The target is a YqeG family HAD IIIA-type phosphatase from a Nitrospirota bacterium.

Target sequence: MNKFSVITLAWRLAKPLDERLNAPIYVEELTEERFRKLGAGAVVLDHDGVLGPSRSDAPDETGIKILNGAVKAFGAGKVFVLSNTSSKREIREQRYENLVDGVRYIKSEKKPDPAGLGIASDLCKIDIRKIAVIDDGLLTGILMALSSGAIPVYAKRKRMSENLFAKTVRLSTTWPQIMCVRFLKRVREVWS

Starting minibinder sequence: GKEQALADALRLYEYLVQKDDAADAIDKKGGTDDRVAEFQRNVRLTFEWARKVQRAYERLMKL

Folding the sequences together gives this model.
């Protein structure tokens, strides 16, 4: 999806994006019970800053716990991981397969392009409108969910052991997206 | 106005893409001290620019 299409969607969806920005959840609090209450039949989760440090090869211990809770709630084959980090696709696919039963790592076009969400829907036979997208990226996973009619769950990681490079990547990814959403919403309120 | 606001948002999104490409390159080539320092410097400069743009629009919209 080209940059003009992304910004056009973000302009149109600035209000619901800002609503999600103001109602984050902490991903560590997603238990089996909390997953069941999302109103979803399947889930697509981000990796970077959600299931583990940015640029890491595999989910951390907390990420594995979260994924096991999702598998208990939705069943094997209803839990997917979708990340825009293209340099890690092959190693992550192998690591997820070996570490967490019932979870699939999706390789697709980058979010907010809906291709990866479509792959998840096709694999698990769950309508996109019943798939929850759990992501810390407003212009990536959350925009993908809103524009596709999926269930957007804006998530933050409360605690994570990460090196300086990983932290810099995470903040340089998430903070500008927050700024962009607030900027577009404010401009739209004043000049629309 | 609206056209400038959309242009600034596009520039910010373009920096997000460029930053991801730089991080991918570090993942593939190795994170020498020089490569990581340059990455961090470019991120800092982008944040400084973005904050200036944000403050300018906040002042314009206060009445």
């Amino acid at each position: 999806m080209n940059k003009f299409s992304v910004i056009t969607l973000a302009w149109r969806l600035a209000k619901p994006l800002d609503e999600r920005l103001n109602a984050p959840i902490y991903v560590e609090e997603l238990t089996e019970e909390r997953f069941r209450k999302l109103g979803a039949g399947a889930v697509v989760l981000d990796h970077d800053g959600v299931l583990g440090p940015s640029r890491s090869d595999a989910p951390d211990e907390t990420g594995i716990k979260i994924l096991n809770g999702a598998v208990k709630a939705f069943g094997a084959g209803k839990v997917f991981v979708l990340s825009n980090t293209s340099s890690k696709r092959e190693i992550r696919e192998q690591r997820y397969e070996n570490l967490v039963d019932g979870v699939r790592y999706i390789k697709s076009e980058k979010k907010p392009d809906p291709a990866g969400l479509g792959i998840a829907s096709d694999l698990c036979k769950i309508d996109i409108r019943k798939i929850a997208v759990i992501d810390d990226g407003l212009l990536t996973g959350i925009l993908m969910a809103l524009s596709s009619g999926a269930i957007p769950v804006y998530a933050k990681r409360k605690r994570m052991s990460e090196n300086l490079f990983a932290k810099t990547v995470r903040l340089s990814t998430t903070w500008p997206q927050i700024m962009c959403v607030r900027f577009l919403k404010r401009v739209r309120e004043v000049w629309s | 106005g609206k056209e400038q606001a959309l242009a600034d948002a596009l520039r910010l999104y373009e920096y997000l893409v460029q930053k991801d490409d730089a991080a991918d390159a570090i993942d593939k080539k190795g994170g020498t001290d020089d490569r990581v320092a340059e990455f961090q410097r470019n991120v800092r400069l982008t944040f400084e620019w973005a904050r200036k743009v944000q403050r300018a629009y906040e002042r314009l919209m206060k009445l």

All the structures here are predicted, and every effect on binding is computed from them rather than measured.

In the presence of F47T, on the binder's second helix, predicted binding to the target appears diminished. The phenylalanine rests against target residues S172, W175 and P176, while the much smaller threonine reaches only W175. It is tempting to blame the missing ring, but one mutant cannot separate that from threonine's own properties, such as a beta-branched shape that tends to suit helices poorly. The starting design remains the parent sequence.

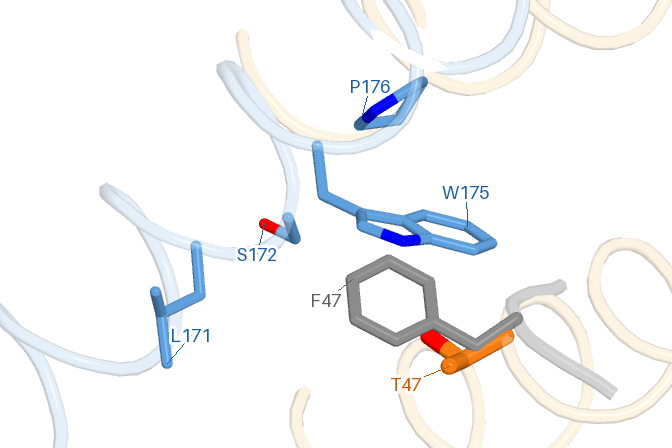
F47T near target L171, S172, W175 and P176, with the old side chain in gray, the new one in orange and target residues in blue. Here and below, any dashes link polar atoms that lie close in one sampled model; the discussion ignores those that don't recur across predictions.

Modelling I26V, in the binder's first helix, suggests poorer binding to the target. Isoleucine and valine both lie against target F165, so the contact partner doesn't explain the difference. Valine is one carbon shorter and may simply cover the aromatic ring less completely. The parent sequence keeps I26.

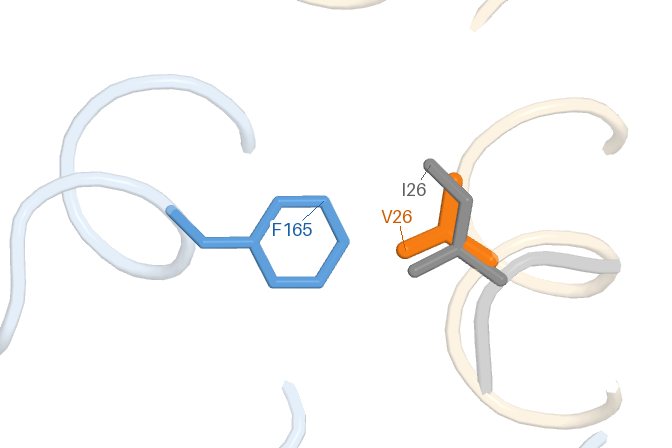
I26V beside target F165.

Y57F, toward the end of the second helix, is predicted to leave the design a weaker binder. The tyrosine sits against target F183 and W191, whereas the phenylalanine meets target R186 and V187 instead. Further along the interface, binder F47 loses touch with target P176. Only a hydroxyl has been removed, so a reasonable inference is that it helps position the ring among its aromatic neighbours. Y57 stays.

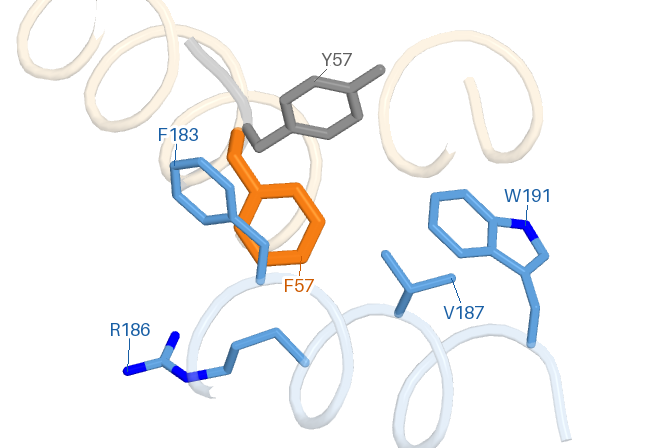
Y57F with target F183, R186, V187 and W191.

The Q54I mutant's computed affinity for the target increases. This second-helix position touches target M179 both before and after the replacement, but it now presents a hydrocarbon side chain in place of a polar amide. That is probably a better match for methionine, and cheaper to bury. Elsewhere, binder A9 picks up target F183 and binder K19 stops leaning on target S172. Q54I is carried forward in the parent sequence.

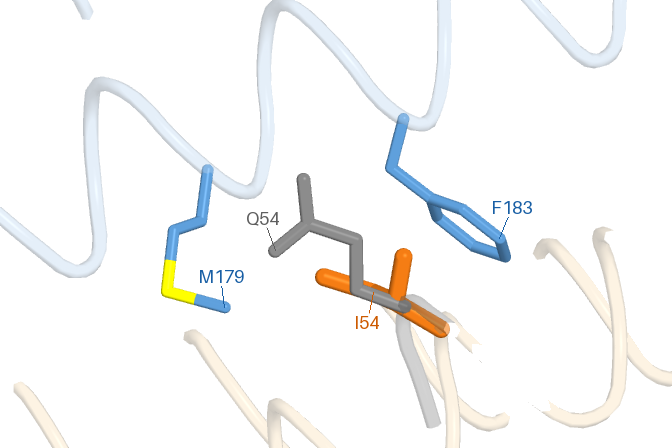
Q54I alongside target M179 and F183.

The L16I mutant's affinity is estimated to be higher than that of the parent sequence. In the middle of the first helix, leucine contacts target T173, P176 and Q177, and isoleucine retains just the last two. The gains come further down the helix: binder D21 forms a salt bridge with target K110, binder D24 hydrogen bonds to the backbone of target S87, and binder D27 settles against target R55. Perhaps the different branching lets the helix seat its acidic stretch more favorably. The parent sequence now carries L16I/Q54I.

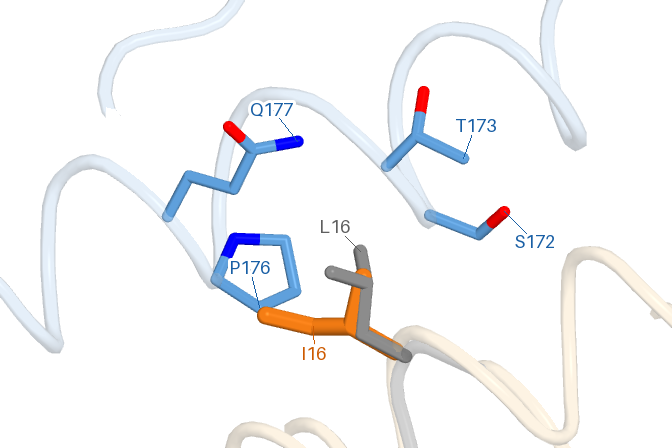
L16I among target S172, T173, P176 and Q177.

With R51F in the second helix, modelled binding appears unaffected. The arginine only grazes target M179, and the phenylalanine makes fuller contact with it, but neighbouring binder residue A50 loses its own contact with that methionine. This may amount to trading one nonpolar contact for another, and the replacement is not kept.

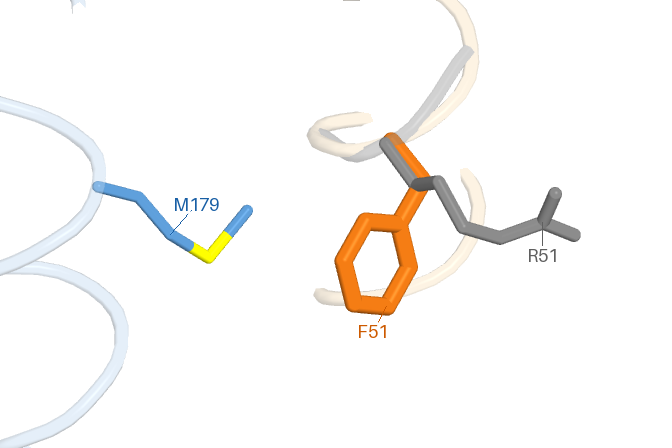
R51F next to target M179.

The prediction for M61Q, near the binder's C terminus, points to poorer binding. Methionine lies across target R186, V187, V190 and W191, a largely hydrophobic patch. Glutamine still touches R186 and V190 and adds a hydrogen bond to the arginine, but gives up the other two. Binder A5 and L60 also lose target W191, while target F183 exchanges binder I54 for D8. The hydrogen bond apparently cannot pay for the lost nonpolar packing, so M61 remains.

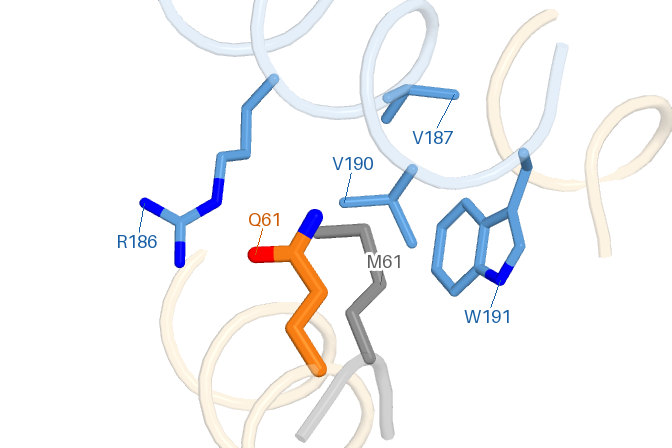
M61Q with target R186, V187, V190 and W191.

M61R is expected to make the design a much weaker binder. The arginine forms a salt bridge with target E189 and keeps none of methionine's contacts with target R186, V187, V190 and W191. A charged group is presumably ill suited to the valines and tryptophan, particularly with another arginine next door, and a surface salt bridge is often worth little against competition from water. The parent sequence is unchanged.

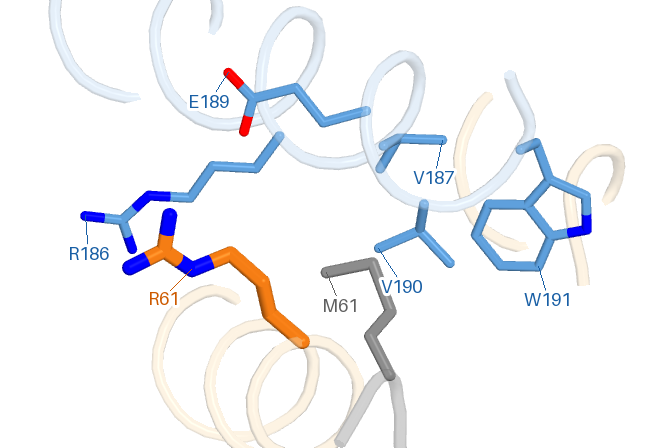
M61R with target R186, V187, E189, V190 and W191.

The F47M mutant's predicted affinity is maintained. Where phenylalanine touches target S172, W175 and P176, methionine holds on to P176 and reaches target M179. Binder A5 also slips away from target W191. A flexible, unbranched side chain seems able to find a comparable arrangement here, which argues that the ring itself is dispensable. With no gain, F47 is retained.

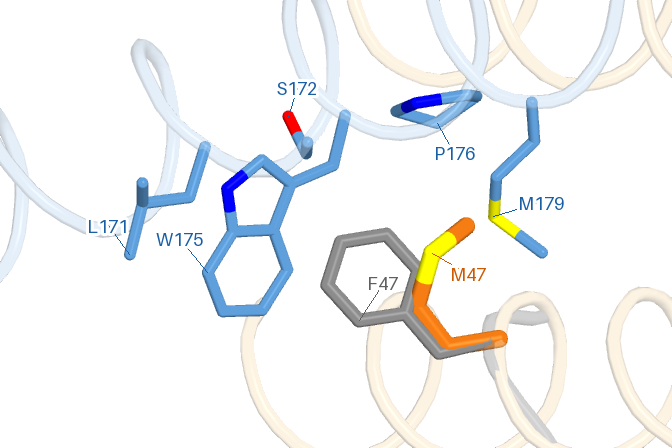
F47M near target L171, S172, W175, P176 and M179.

For D20R, a charge reversal in the first helix, affinity is estimated to be close to that of the parent sequence. The aspartate has salt bridges to target R55 and K110, plus a backbone hydrogen bond with R55. Arginine replaces all of that with a contact to target N84, and binder D24 and D27 give up some contact with target S87 and R55, respectively. The contacts don't explain why this costs so little. D20 stays, although its salt bridges do not look essential.

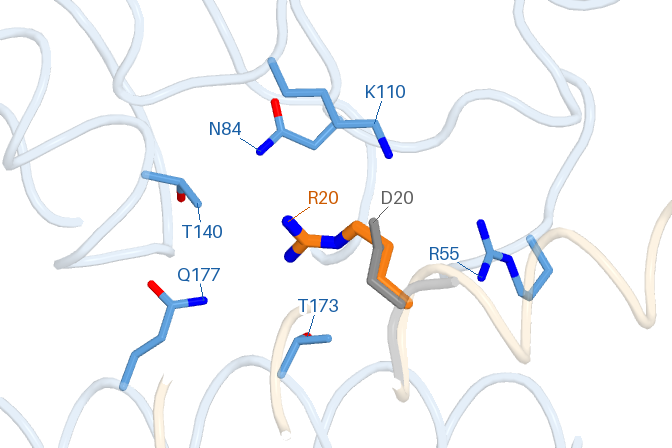
D20R with nearby target residues including R55, N84 and K110.

In the presence of M61Y, computed binding appears unchanged. Tyrosine preserves methionine's contacts with target V190 and W191, though not those with R186 and V187. Binder L60 loses target W191, while binder K2, A9 and V17 gain target W191, I7 and K3, respectively. Taken with the glutamine and arginine mutants, this suggests that position 61 needs a substantial nonpolar surface, which an aromatic ring can also supply. The parent sequence keeps its methionine.

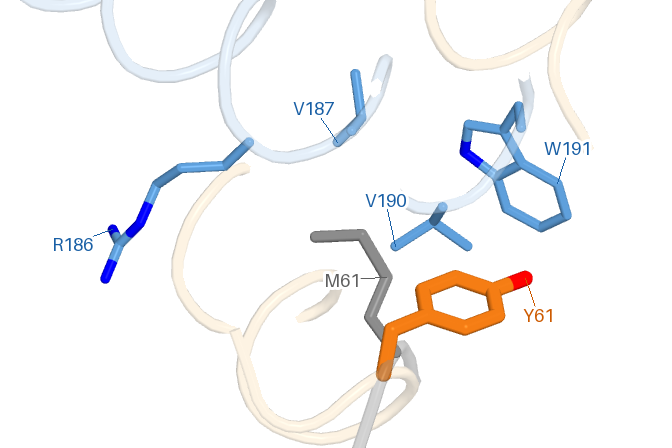
M61Y beside target R186, V187, V190 and W191.

Modelling Q40M, early in the second helix, suggests unchanged binding to the target. Glutamine already rests on target L164 and T168, and methionine adds target F165. Elsewhere, binder I16 gains target T173, while binder A5 and D27 lose packing against target W191 and R55, respectively. The extra hydrophobic contact brings no evident net benefit, and the replacement is dropped.

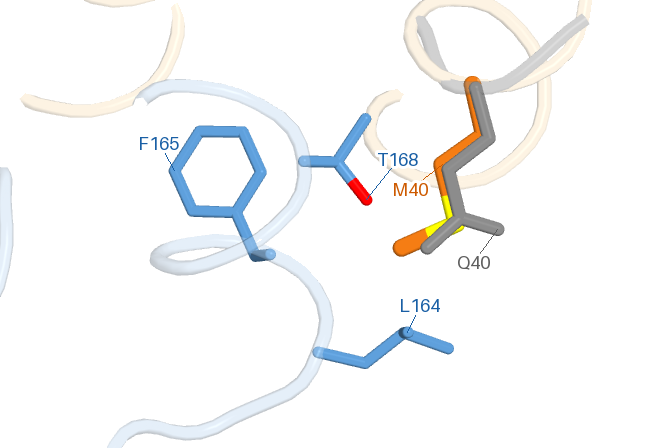
Q40M near target L164, F165 and T168.

R51N leaves the design an equally good binder in the prediction. Like the arginine, asparagine only brushes target M179, and the one other change is that binder L12 now reaches that methionine. Since charged, aromatic and small polar side chains all fare alike, position 51 probably contributes little to the interface. R51 stays in place.

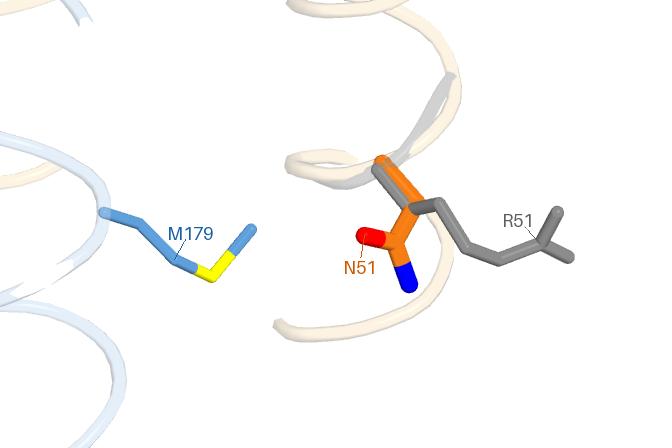
R51N next to target M179.

The L6T mutant's predicted affinity decreases sharply. Near the start of the first helix, leucine lies against target W11, whereas threonine makes only glancing contact with target I7 and W11. Binder A5 and I54 also lose target W191 and F183, respectively, although binder A9 gains target I7 and A50 gains target W175. The likely problem is that a short, partly polar side chain cannot cover the broad face of a tryptophan as leucine does. L6 is kept.

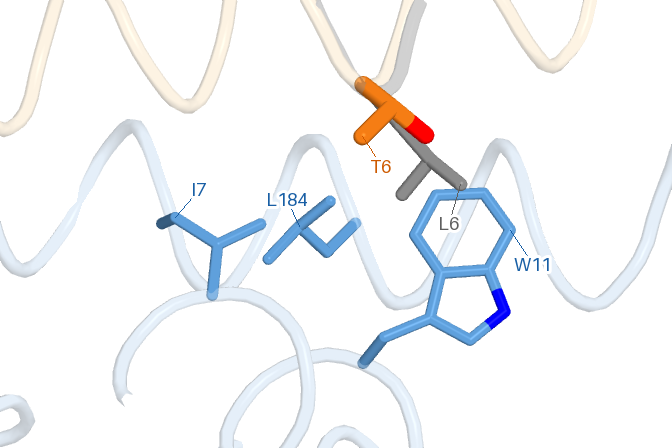
L6T with target I7, W11 and L184.

The F47N mutant's affinity is estimated to be about that of the parent sequence. Asparagine touches target W175 and loses phenylalanine's contacts with target S172 and P176, just as threonine does, so those losses alone cannot explain the threonine result. Beta-branching might be the difference, but so might the background, as F47T is tested without L16I/Q54I. In this parent sequence the position tolerates quite varied chemistry, and F47 remains.

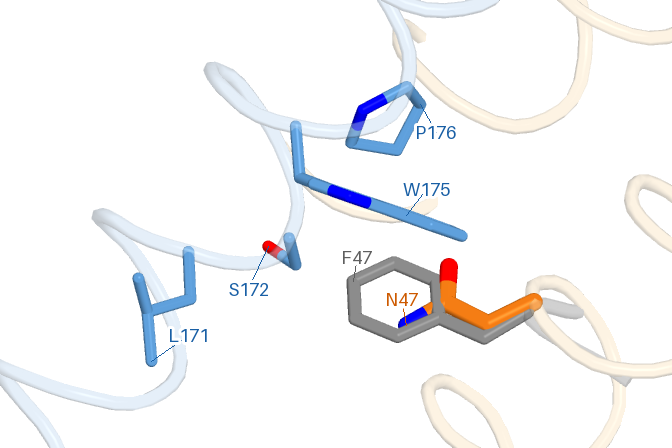
F47N near target L171, S172, W175 and P176.

With K29N, at the far end of the first helix, predicted binding appears enhanced. Neither lysine nor asparagine has a consistent contact with the target, so there is no direct explanation. The changes are all remote: binder K2, A9 and I16 gain target W191, I7 and T173, respectively, while binder A5, L12 and I16 lose target W191, C180 and Q177. Asparagine is common where helices end and turn, so a small effect on the binder's own shape is conceivable. The parent sequence becomes L16I/K29N/Q54I.

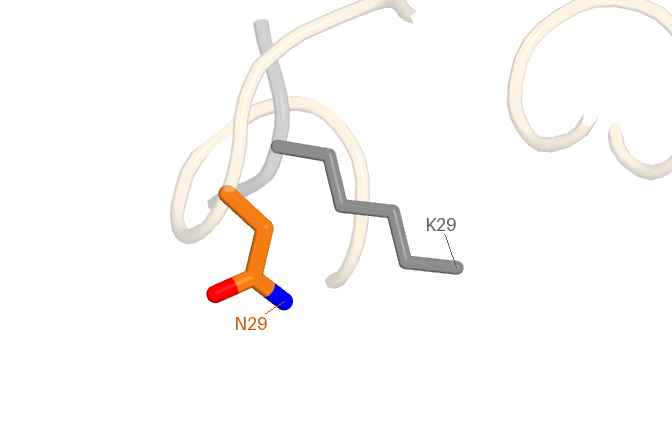
K29N on the binder, with no target residue near enough to be drawn.

Modelling V43Y, in the second helix, suggests poorer binding. Valine sits against target T168, and the far larger tyrosine moves over to target L171 and S172. The first helix's contacts shift too: binder K2, I16 and V17 lose target W191, T173 and K3, respectively, despite gains that include a salt bridge from binder E14 to target K3. The ring may be too bulky to fit without disturbing how the binder sits. V43 is retained.

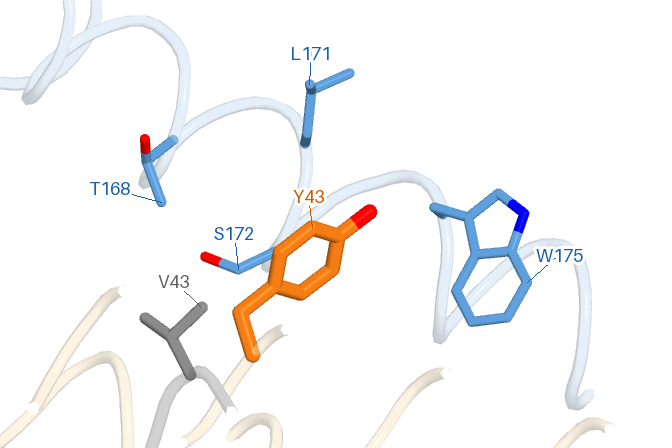
V43Y among target T168, L171, S172 and W175.

D24Q is predicted to leave the design a far weaker binder. This first-helix aspartate forms a salt bridge with target R55 and hydrogen bonds with target S86 and S87, all loop residues. Glutamine still bonds to S86 and touches S87, but the salt bridge and the S87 hydrogen bond are gone. Binder K2, A9 and I16 also lose the contacts that came with K29N. A short, charged carboxylate seems to satisfy the arginine and both serines at once in a way the longer, neutral amide cannot, so D24 stays.

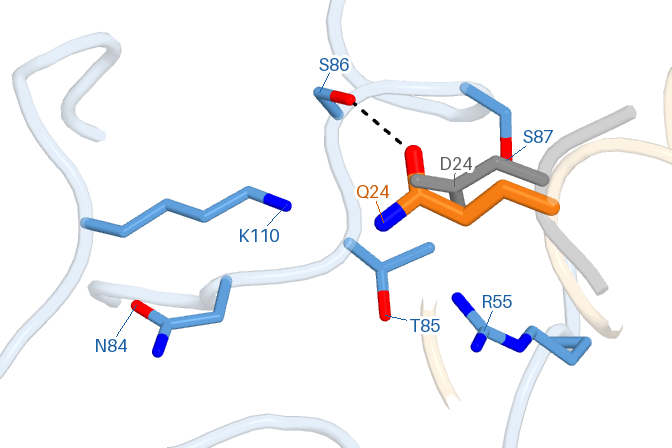
D24Q with surrounding target residues including R55, S86 and S87.

The best design overall is L16I/K29N/Q54I, which has a confidently modelled interface and is predicted to bind far better than the starting design.

Final sequence: GKEQALADALRLYEYIVQKDDAADAIDKNGGTDDRVAEFQRNVRLTFEWARKVIRAYERLMKL

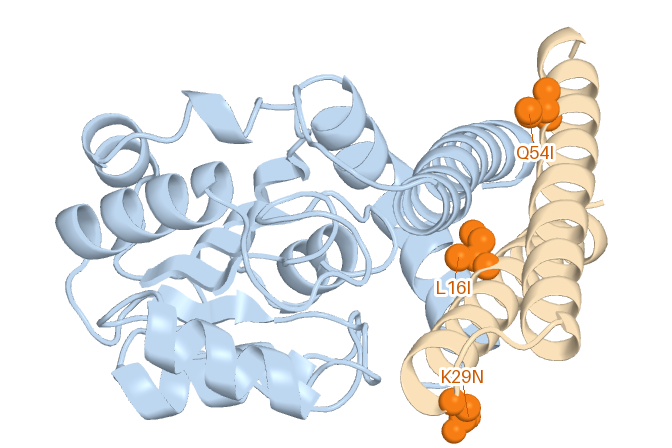
The whole final complex, with the target in pale blue, the binder in pale orange and the side chains of L16I/K29N/Q54I as orange spheres.

What the predictions favor against this target is nonpolar packing along its helices, together with a precise polar anchor at its loops. That anchor is binder D24, facing target R55, S86 and S87, and it appears to matter much more than nearby binder D20. On the helical surface, the models prefer leucine at binder position 6 against target W11, and isoleucines at 16, 26 and 54 against target P176, F165 and M179, respectively. They also favor a compact valine at 43, tyrosine over phenylalanine at 57, and methionine or tyrosine at 61. Asparagine at 29 helps without any steady contact, while positions 40 and 51 are indifferent to the replacements tried, and 47 accepts methionine or asparagine.

The replacements the predictions penalize most are glutamine at the aspartate anchor, a small polar residue at 6 and arginine at 61. Glutamine at 61, a bulky ring at 43 and, at least in the starting design, threonine at 47 are also worth avoiding. Near target V187, V190 and W191 in particular, the models favor keeping hydrophobic coverage over trading it for a new hydrogen bond or salt bridge.